# A nanobody against the helices of a Pseudomonas HEAT repeat domain

An asparagine near the start of the target is this site's most distinctive residue, its amide lying among the starting nanobody's CDR1 and CDR3 residues. The target is a HEAT repeat domain-containing protein from the Pseudomonas syringae group, possibly one domain of it. All structures and binding effects here come from evaluating modelled interfaces, not from experiment.

Target: MSDPNGENFLLVIATDPNSSEARKIAAIKGLGELGSQEALDALLELGAQAGDDPATLAAIEAVGRASRSPEKA

Starting nanobody: QVQLQESGGGLVQAGGSLRLSCAASGSSFYIRSMDWDRQAPGKQRELVATITSFGSTNYADSVKGRFTISRDNAKNTVYLQMNSLKPEDTAVYYCNALIALPYEPSRNYWGQGTQVTVSS

This is the structural model for those sequences.
């Protein structure tokens, strides 16, 4: 199980409407590498949004990474 | 800090409907899950409905088919649609959320409650 504080940080940044696009994309990539169930759930929701915003596209890409077997600490 | 505010309670006749809202406000947070609980006078608080971050829902047997929980992530708001209300649904309804914060472990937050009174 990944560190909850790191996961919380990434989840908050990726979904906060006040985060800049660059910060959202960085957090989304981090969620993809983290690969926890909560990270995957968040990425699926972010990637399901309409439009081709860079953050949405990043979330779609990160789903593939997050869908592999969870990384071990 | 994060605050939860319930609204939508009130007095309604049996068979009527109400929609409760629970809005989360503050800066830099993520809602992991949200519950609606209720407490009738002289009774223990009971779970009514829950919704997870992925949208999975669960309901108390006493409200299945009558109540629907939903969320609007853009507004950080969770709703409880209550149909076919009965006098036994009379209670204070509380929302409670498991909230992720960027520099702290996740914490539960509770609202102050909203009164629902169903007259016969």
């Amino acid at each position: 199980m990944s560190d909850p504080n790191g996961e919380n940080f990434l989840l908050v940044i990726a979904t906060d409407p006040n985060s800049s696009e660059a910060r959202k994309i960085a957090a989304i990539k981090g969620l993809g590498e983290l690969g926890s169930q909560e990270a995957l759930d968040a990425l699926l929701e972010l990637g399901a949004q309409a439009g081709d915003d860079p953050a949405t596209l990043a979330a779609i890409e990160a789903v593939g990474r997050a869908s592999r077997s969870p990384e071990k600490a | 800090q994060v605050q939860l505010q319930e609204s939508g309670g009130g007095l309604v006749q049996a068979g009527g409907s109400l929609r409760l809202s629970c809005a989360a406000s503050g800066s830099s947070f993520y809602i992991r899950s949200m519950d609606w609980d209720r407490q009738a006078p002289g009774k223990q608080r009971e779970l009514v409905a829950t919704i997870t971050s992925f949208g999975s829902t669960n309901y108390a047997d006493s409200v299945k088919g009558r109540f629907t929980i939903s969320r609007d992530n853009a507004k950080n708001t969770v709703y409880l649609q209550m149909n076919s209300l009965k006098p036994e649904d009379t209670a204070v309804y509380y929302c409670n959320a498991l909230i992720a914060l960027p520099y702290e472990p996740s914490r539960n937050y509770w609202g102050q409650g909203t009164q629902v009174t169903v007259s016969s």

Numbering is sequential along each chain, not by an antibody scheme. That asparagine is the target's N8, on a helix with F9, L11 and V12; a second helix presents acidic E38, D41 and E45. Each variant is built on the template, meaning the best design so far.

## CDR3 and CDR2 across the two helices

Y103R/S106G changes two CDR3 residues: Y103 rests against the target's F9, and S106 hydrogen-bonds to its N8. Within the binder, the pair is predicted to decrease affinity. The model finds no reliable placement, so losing the ring contact and the hydroxyl is only a plausible explanation.

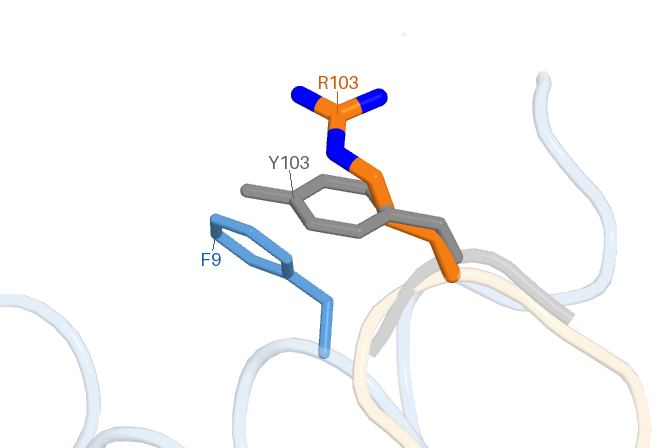
Y103R beside the target's F9, with the old side chain gray, the new one orange and target residues blue. Only one of the repeated predictions is pictured each time, with dashes for its possible hydrogen bonds; a bond that most other predictions lack is treated as absent in the text.

T52K/S56R alters two CDR2 residues, neither in steady contact with the target. This variant may well bind more tightly than the template, by prediction, and replaces it. R56 lies against the target's D41 and forms a salt bridge, while K52 makes no lasting contact. The binder's S53 also settles against D41, and its F54 gains a backbone hydrogen bond to the target's E45. Positive charge probably suits this acidic helix.

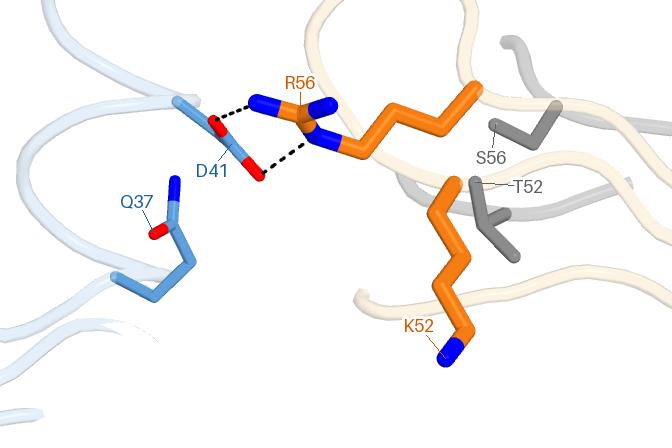
S56R and T52K with the target's Q37 and D41.

## The nonpolar patch and the rim around N8

In Y30L/G55M/Y103T, the binder's Y30 starts out covering the target's L11, V12 and T15, G55 grazes E45, and Y103 meets F9. The changes render the binder far less potent at binding in the model. No dependable pose emerges; removing both aromatic rings may be the cause, but the methionine could contribute.

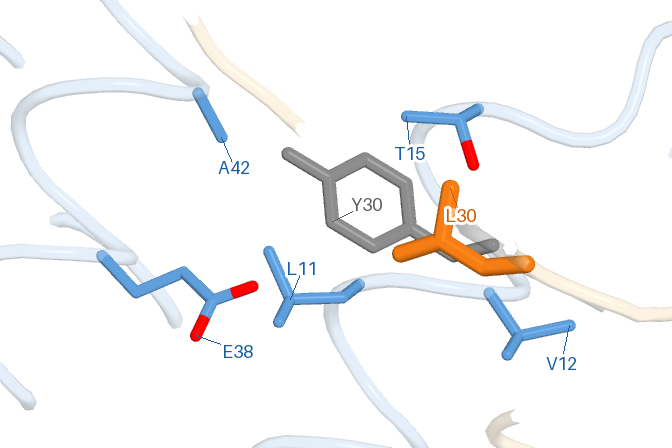
Y30L near the target's L11, V12 and T15.

R32Q/E104Y replaces CDR1's R32, which forms salt bridges with the target's E7 and E38 and hydrogen-bonds to N8, and CDR3's E104, whose backbone also bonds to N8. Predicted affinity decreases sharply. Y104 keeps the backbone bond, but Q32 merely leans on E38. The likely cost is that a neutral amide cannot replace arginine's charge pairing.

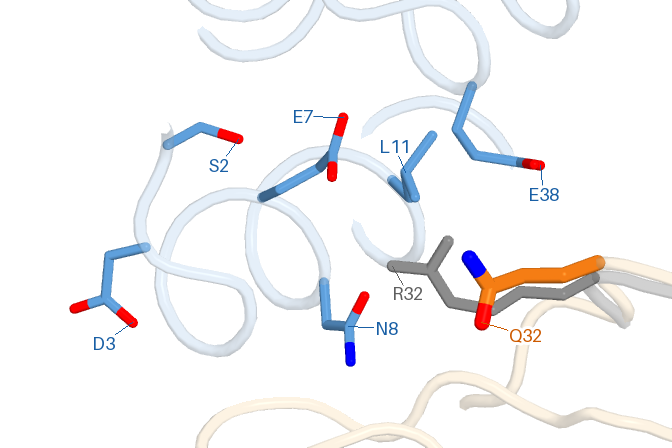
R32Q with the target's E7, N8 and E38.

P102I/E104S/P105G reworks CDR3, where P102 contacts the target's F9 and V12, E104 has its backbone bond, and P105 brushes D3 and N8. This variant is expected to bind more tightly and becomes the template. I102 extends the packing to the target's I13, S104 keeps the bond, and G105 stays peripheral. Wider nonpolar coverage may help, as may removing an acid near an acidic surface.

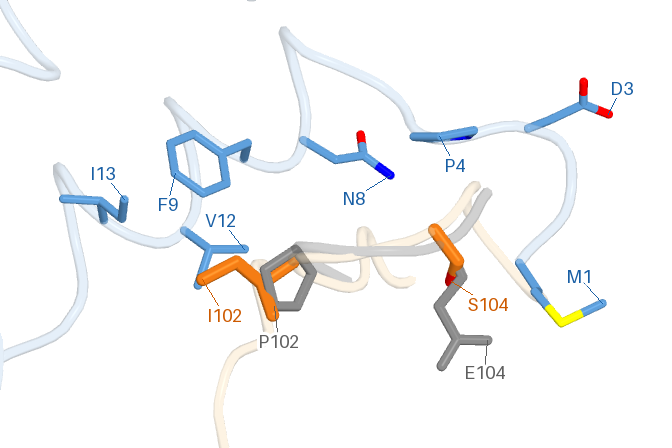
P102I and E104S near the target's N8, F9, V12 and I13.

Y30I/S104R replaces the binder's tyrosine over L11, V12 and T15, here also hydrogen-bonded to the target's E38, and the serine bonded to N8. It renders the binder much less potent in the prediction. With no trustworthy pose, contacts cannot explain this, though isoleucine lacks tyrosine's reach and hydroxyl.

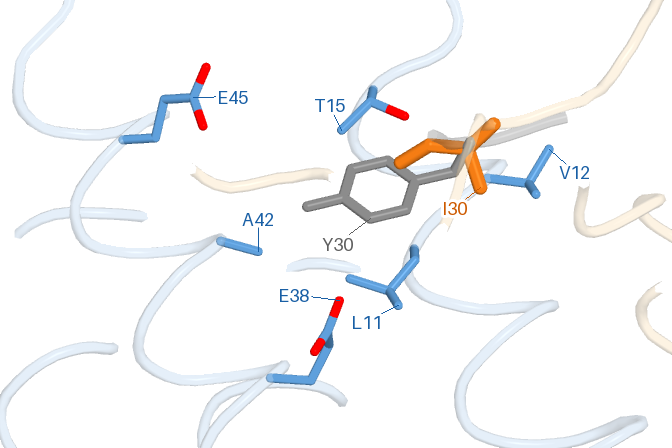
Y30I near the target's L11, V12, T15 and E38.

## CDR2 on the acidic helix, with neighboring loops

F29I/M34A/S53G shrinks three binder residues. F29 skims the target's V12, M34 has no steady target contact, and S53 hydrogen-bonds to E38 while lying against D41. Together they increase predicted affinity and are carried forward. I29 and A34 engage no more than their predecessors, and G53 only grazes D41.

Elsewhere, the binder's F54 now packs against the target's E45 and framework R71 forms a salt bridge with it. The F54 and N73 hydrogen bonds to E45 disappear, as does R56's packing on D41. Smaller side chains may let the loops reseat, but no single change can be credited.

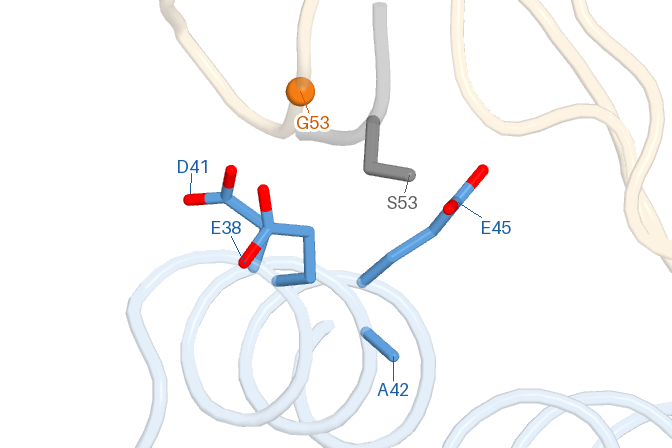
S53G near the target's E38, D41 and E45.

R56S/I102P/S104E restores three starting residues. In the template, R56 touches the target's Q37 and pairs with D41, I102 spans F9, V12 and I13, and S104 bonds to N8. The variant is expected to bind far less tightly. S56 loses steady contact and P102 misses I13, while E104 keeps the backbone bond. The lost salt bridge and packing probably both matter.

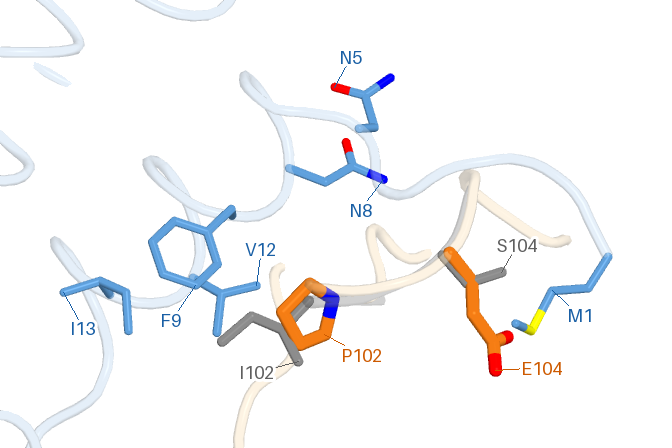
I102P and S104E near the target's N8, F9, V12 and I13.

R56T/S104T puts threonine at the binder positions that pair with D41 and bond to N8. It renders the binder less potent in the model. T104 preserves its backbone bond, whereas T56 has no stable target contact, pointing to the missing arginine as the likelier cause.

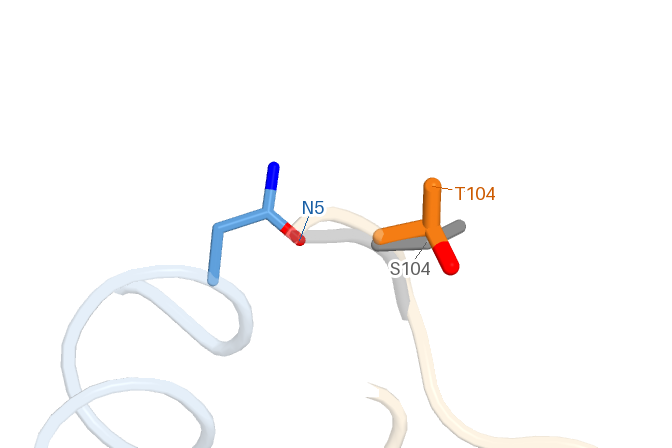
S104T beside the target's N5.

## Side chains facing L44 and V12

F54M/I102R changes the binder's F54, spread over the target's D41, L44, E45 and A48, and I102, on F9, V12 and I13. Computed affinity decreases greatly. M54 keeps L44 and E45, adding a backbone hydrogen bond to the latter, but loses D41 and A48. R102 loses F9 and approaches the target's R23. Reduced coverage and like-charge repulsion are both plausible penalties.

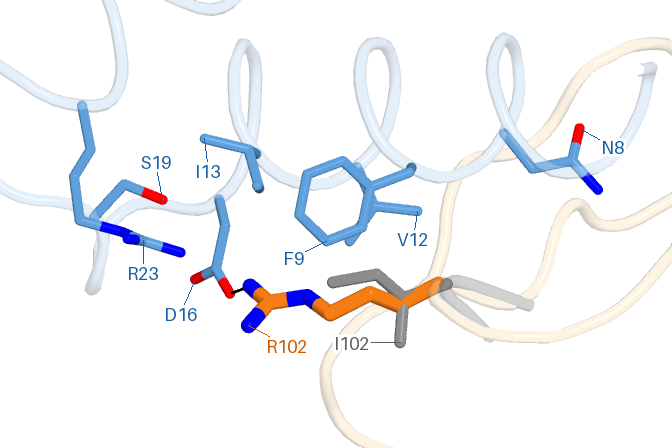
I102R near the target's F9, V12, I13 and R23.

S28R/Y30N/L101F changes the binder's Y30, over L11, V12 and T15, and two marginal residues: S28 near the target's V12 and D16, and L101 near N8. The variant is predicted to bind much less tightly. N30 touches V12 and hydrogen-bonds to T15 but gives up L11, R28 nears the target's R23, and F101 remains marginal. A new hydrogen bond apparently cannot offset lost packing and an unfavorable charge.

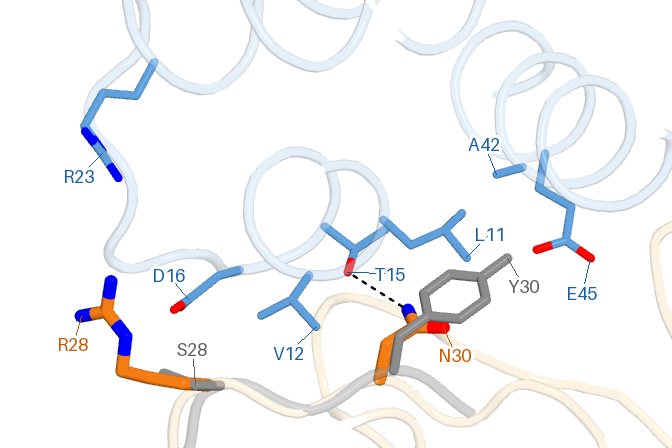
Y30N and S28R near the target's L11, V12, T15 and R23.

Y30K/G53Y/I102L replaces the binder's Y30 and I102, which flank the target's V12, and G53, just brushing D41. This renders the binder far less potent by prediction. No convincing pose results, so any reason is tentative: lysine suits a nonpolar patch poorly, and tyrosine may crowd the space glycine leaves.

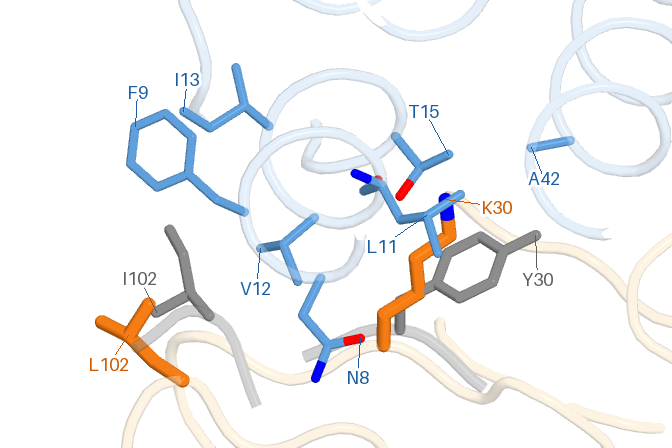
Y30K and I102L laid onto the earlier design's pose, near the target's F9, L11, V12 and I13.

## CDR3 around N8 and F9

S28T/Y103D/S104G alters the binder's peripheral S28, the Y103 ring on F9, and S104 with its bond to N8. The changes decrease predicted affinity. T28 remains peripheral, D103 has no steady contact, and G104 only skims the target's N5 and N8. Aspartate is probably a poor partner for F9, and glycine's flexibility may explain the lost backbone bond.

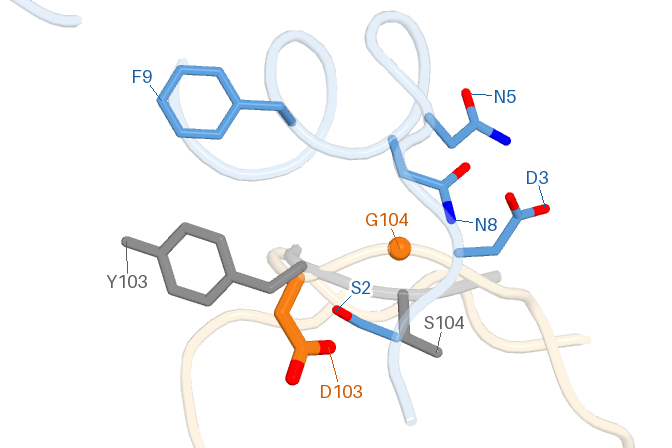
S104G and Y103D near the target's N5, N8 and F9.

S28N/L101P/S104E changes the binder's lightly engaged S28 and L101, plus S104 at N8. By prediction, the variant may well bind less tightly than the template. N28 and P101 make only glancing contacts and E104 keeps the backbone bond, but the binder's Y30 slips off V12. Proline may shift the loops, or the added acid may be unwelcome; the contacts do not settle it.

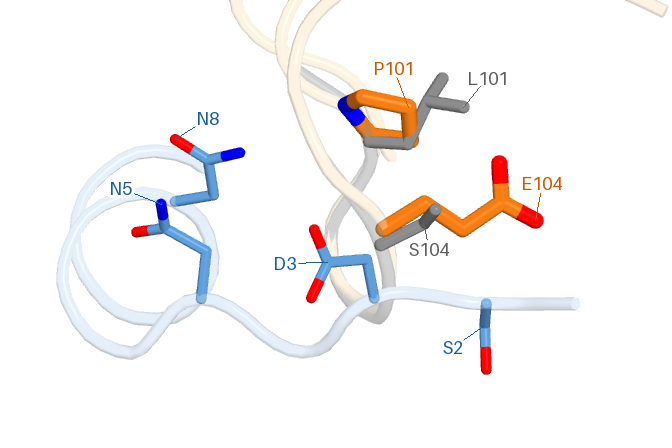
S104E and L101P near the target's D3, N5 and N8.

## Contacts on both helices

Y30L/F54N replaces the binder's rings over L11, V12 and T15 and over D41, L44, E45 and A48. It renders the binder far less potent in the model. L30 misses V12, N54 retains only D41, and R56 loses its salt bridge. The rings likely provide packing and also hold neighboring residues in position.

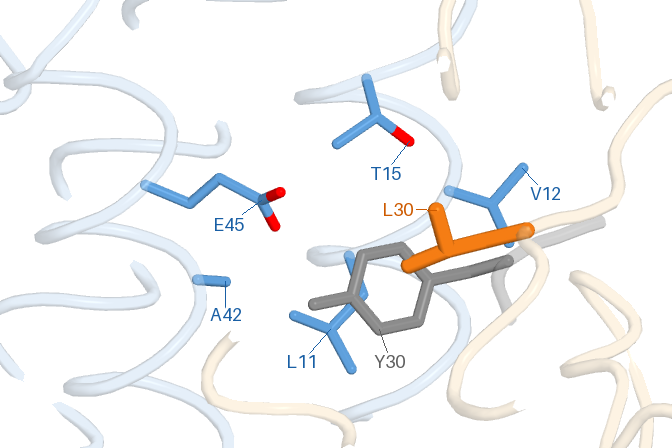
Y30L near the target's L11, V12 and T15.

R56L/G105M changes the binder's R56, against Q37 and paired with D41, and G105, which grazes N8. Predicted affinity decreases steeply. L56 scarcely reaches D41, and M105 only brushes the target's D3, N5 and N8. Leucine cannot form the salt bridge, and methionine seems to add bulk without useful packing.

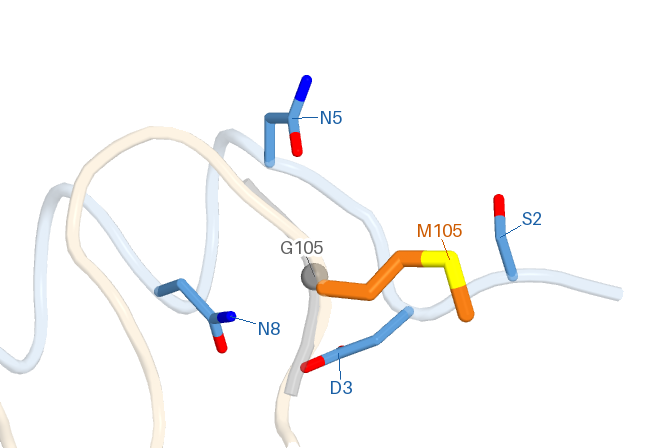
G105M near the target's D3, N5 and N8.

## What this target wants from a binder

The best design carries F29I/M34A/T52K/S53G/S56R/P102I/E104S/P105G. It is predicted to bind far better than the start, with moderate confidence in the modelled interface.

Final nanobody: QVQLQESGGGLVQAGGSLRLSCAASGSSIYIRSADWDRQAPGKQRELVATIKGFGRTNYADSVKGRFTISRDNAKNTVYLQMNSLKPEDTAVYYCNALIALIYSGSRNYWGQGTQVTVSS

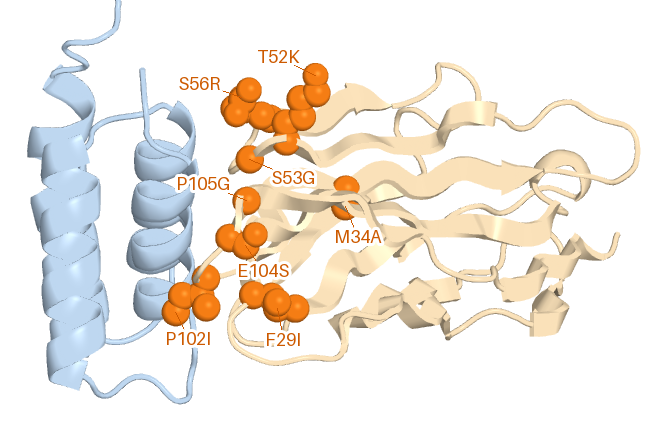
The whole final complex, with the target pale blue, the binder pale orange and side chains that differ from the start as orange spheres.

The predictions favor aromatic binder residues at three places: Y30 over the target's L11, V12 and T15, F54 around L44 and A48, and Y103 against F9. Nonpolar I102 extends that coverage to I13. They also favor arginines facing the target's acids: R32 at E7, R56 at D41 and framework R71 at E45. The target's N8 takes hydrogen bonds from R32, S106 and the backbone of 104, where serine is retained.

The same predictions argue against swapping those rings for smaller or non-aromatic side chains, neutralizing binder positions 32 or 56, and placing positive charge at 28 or 102, near the target's R23. Because every variant combines changes, these preferences are inferred from recurring patterns and contacts, and none is isolated to one residue.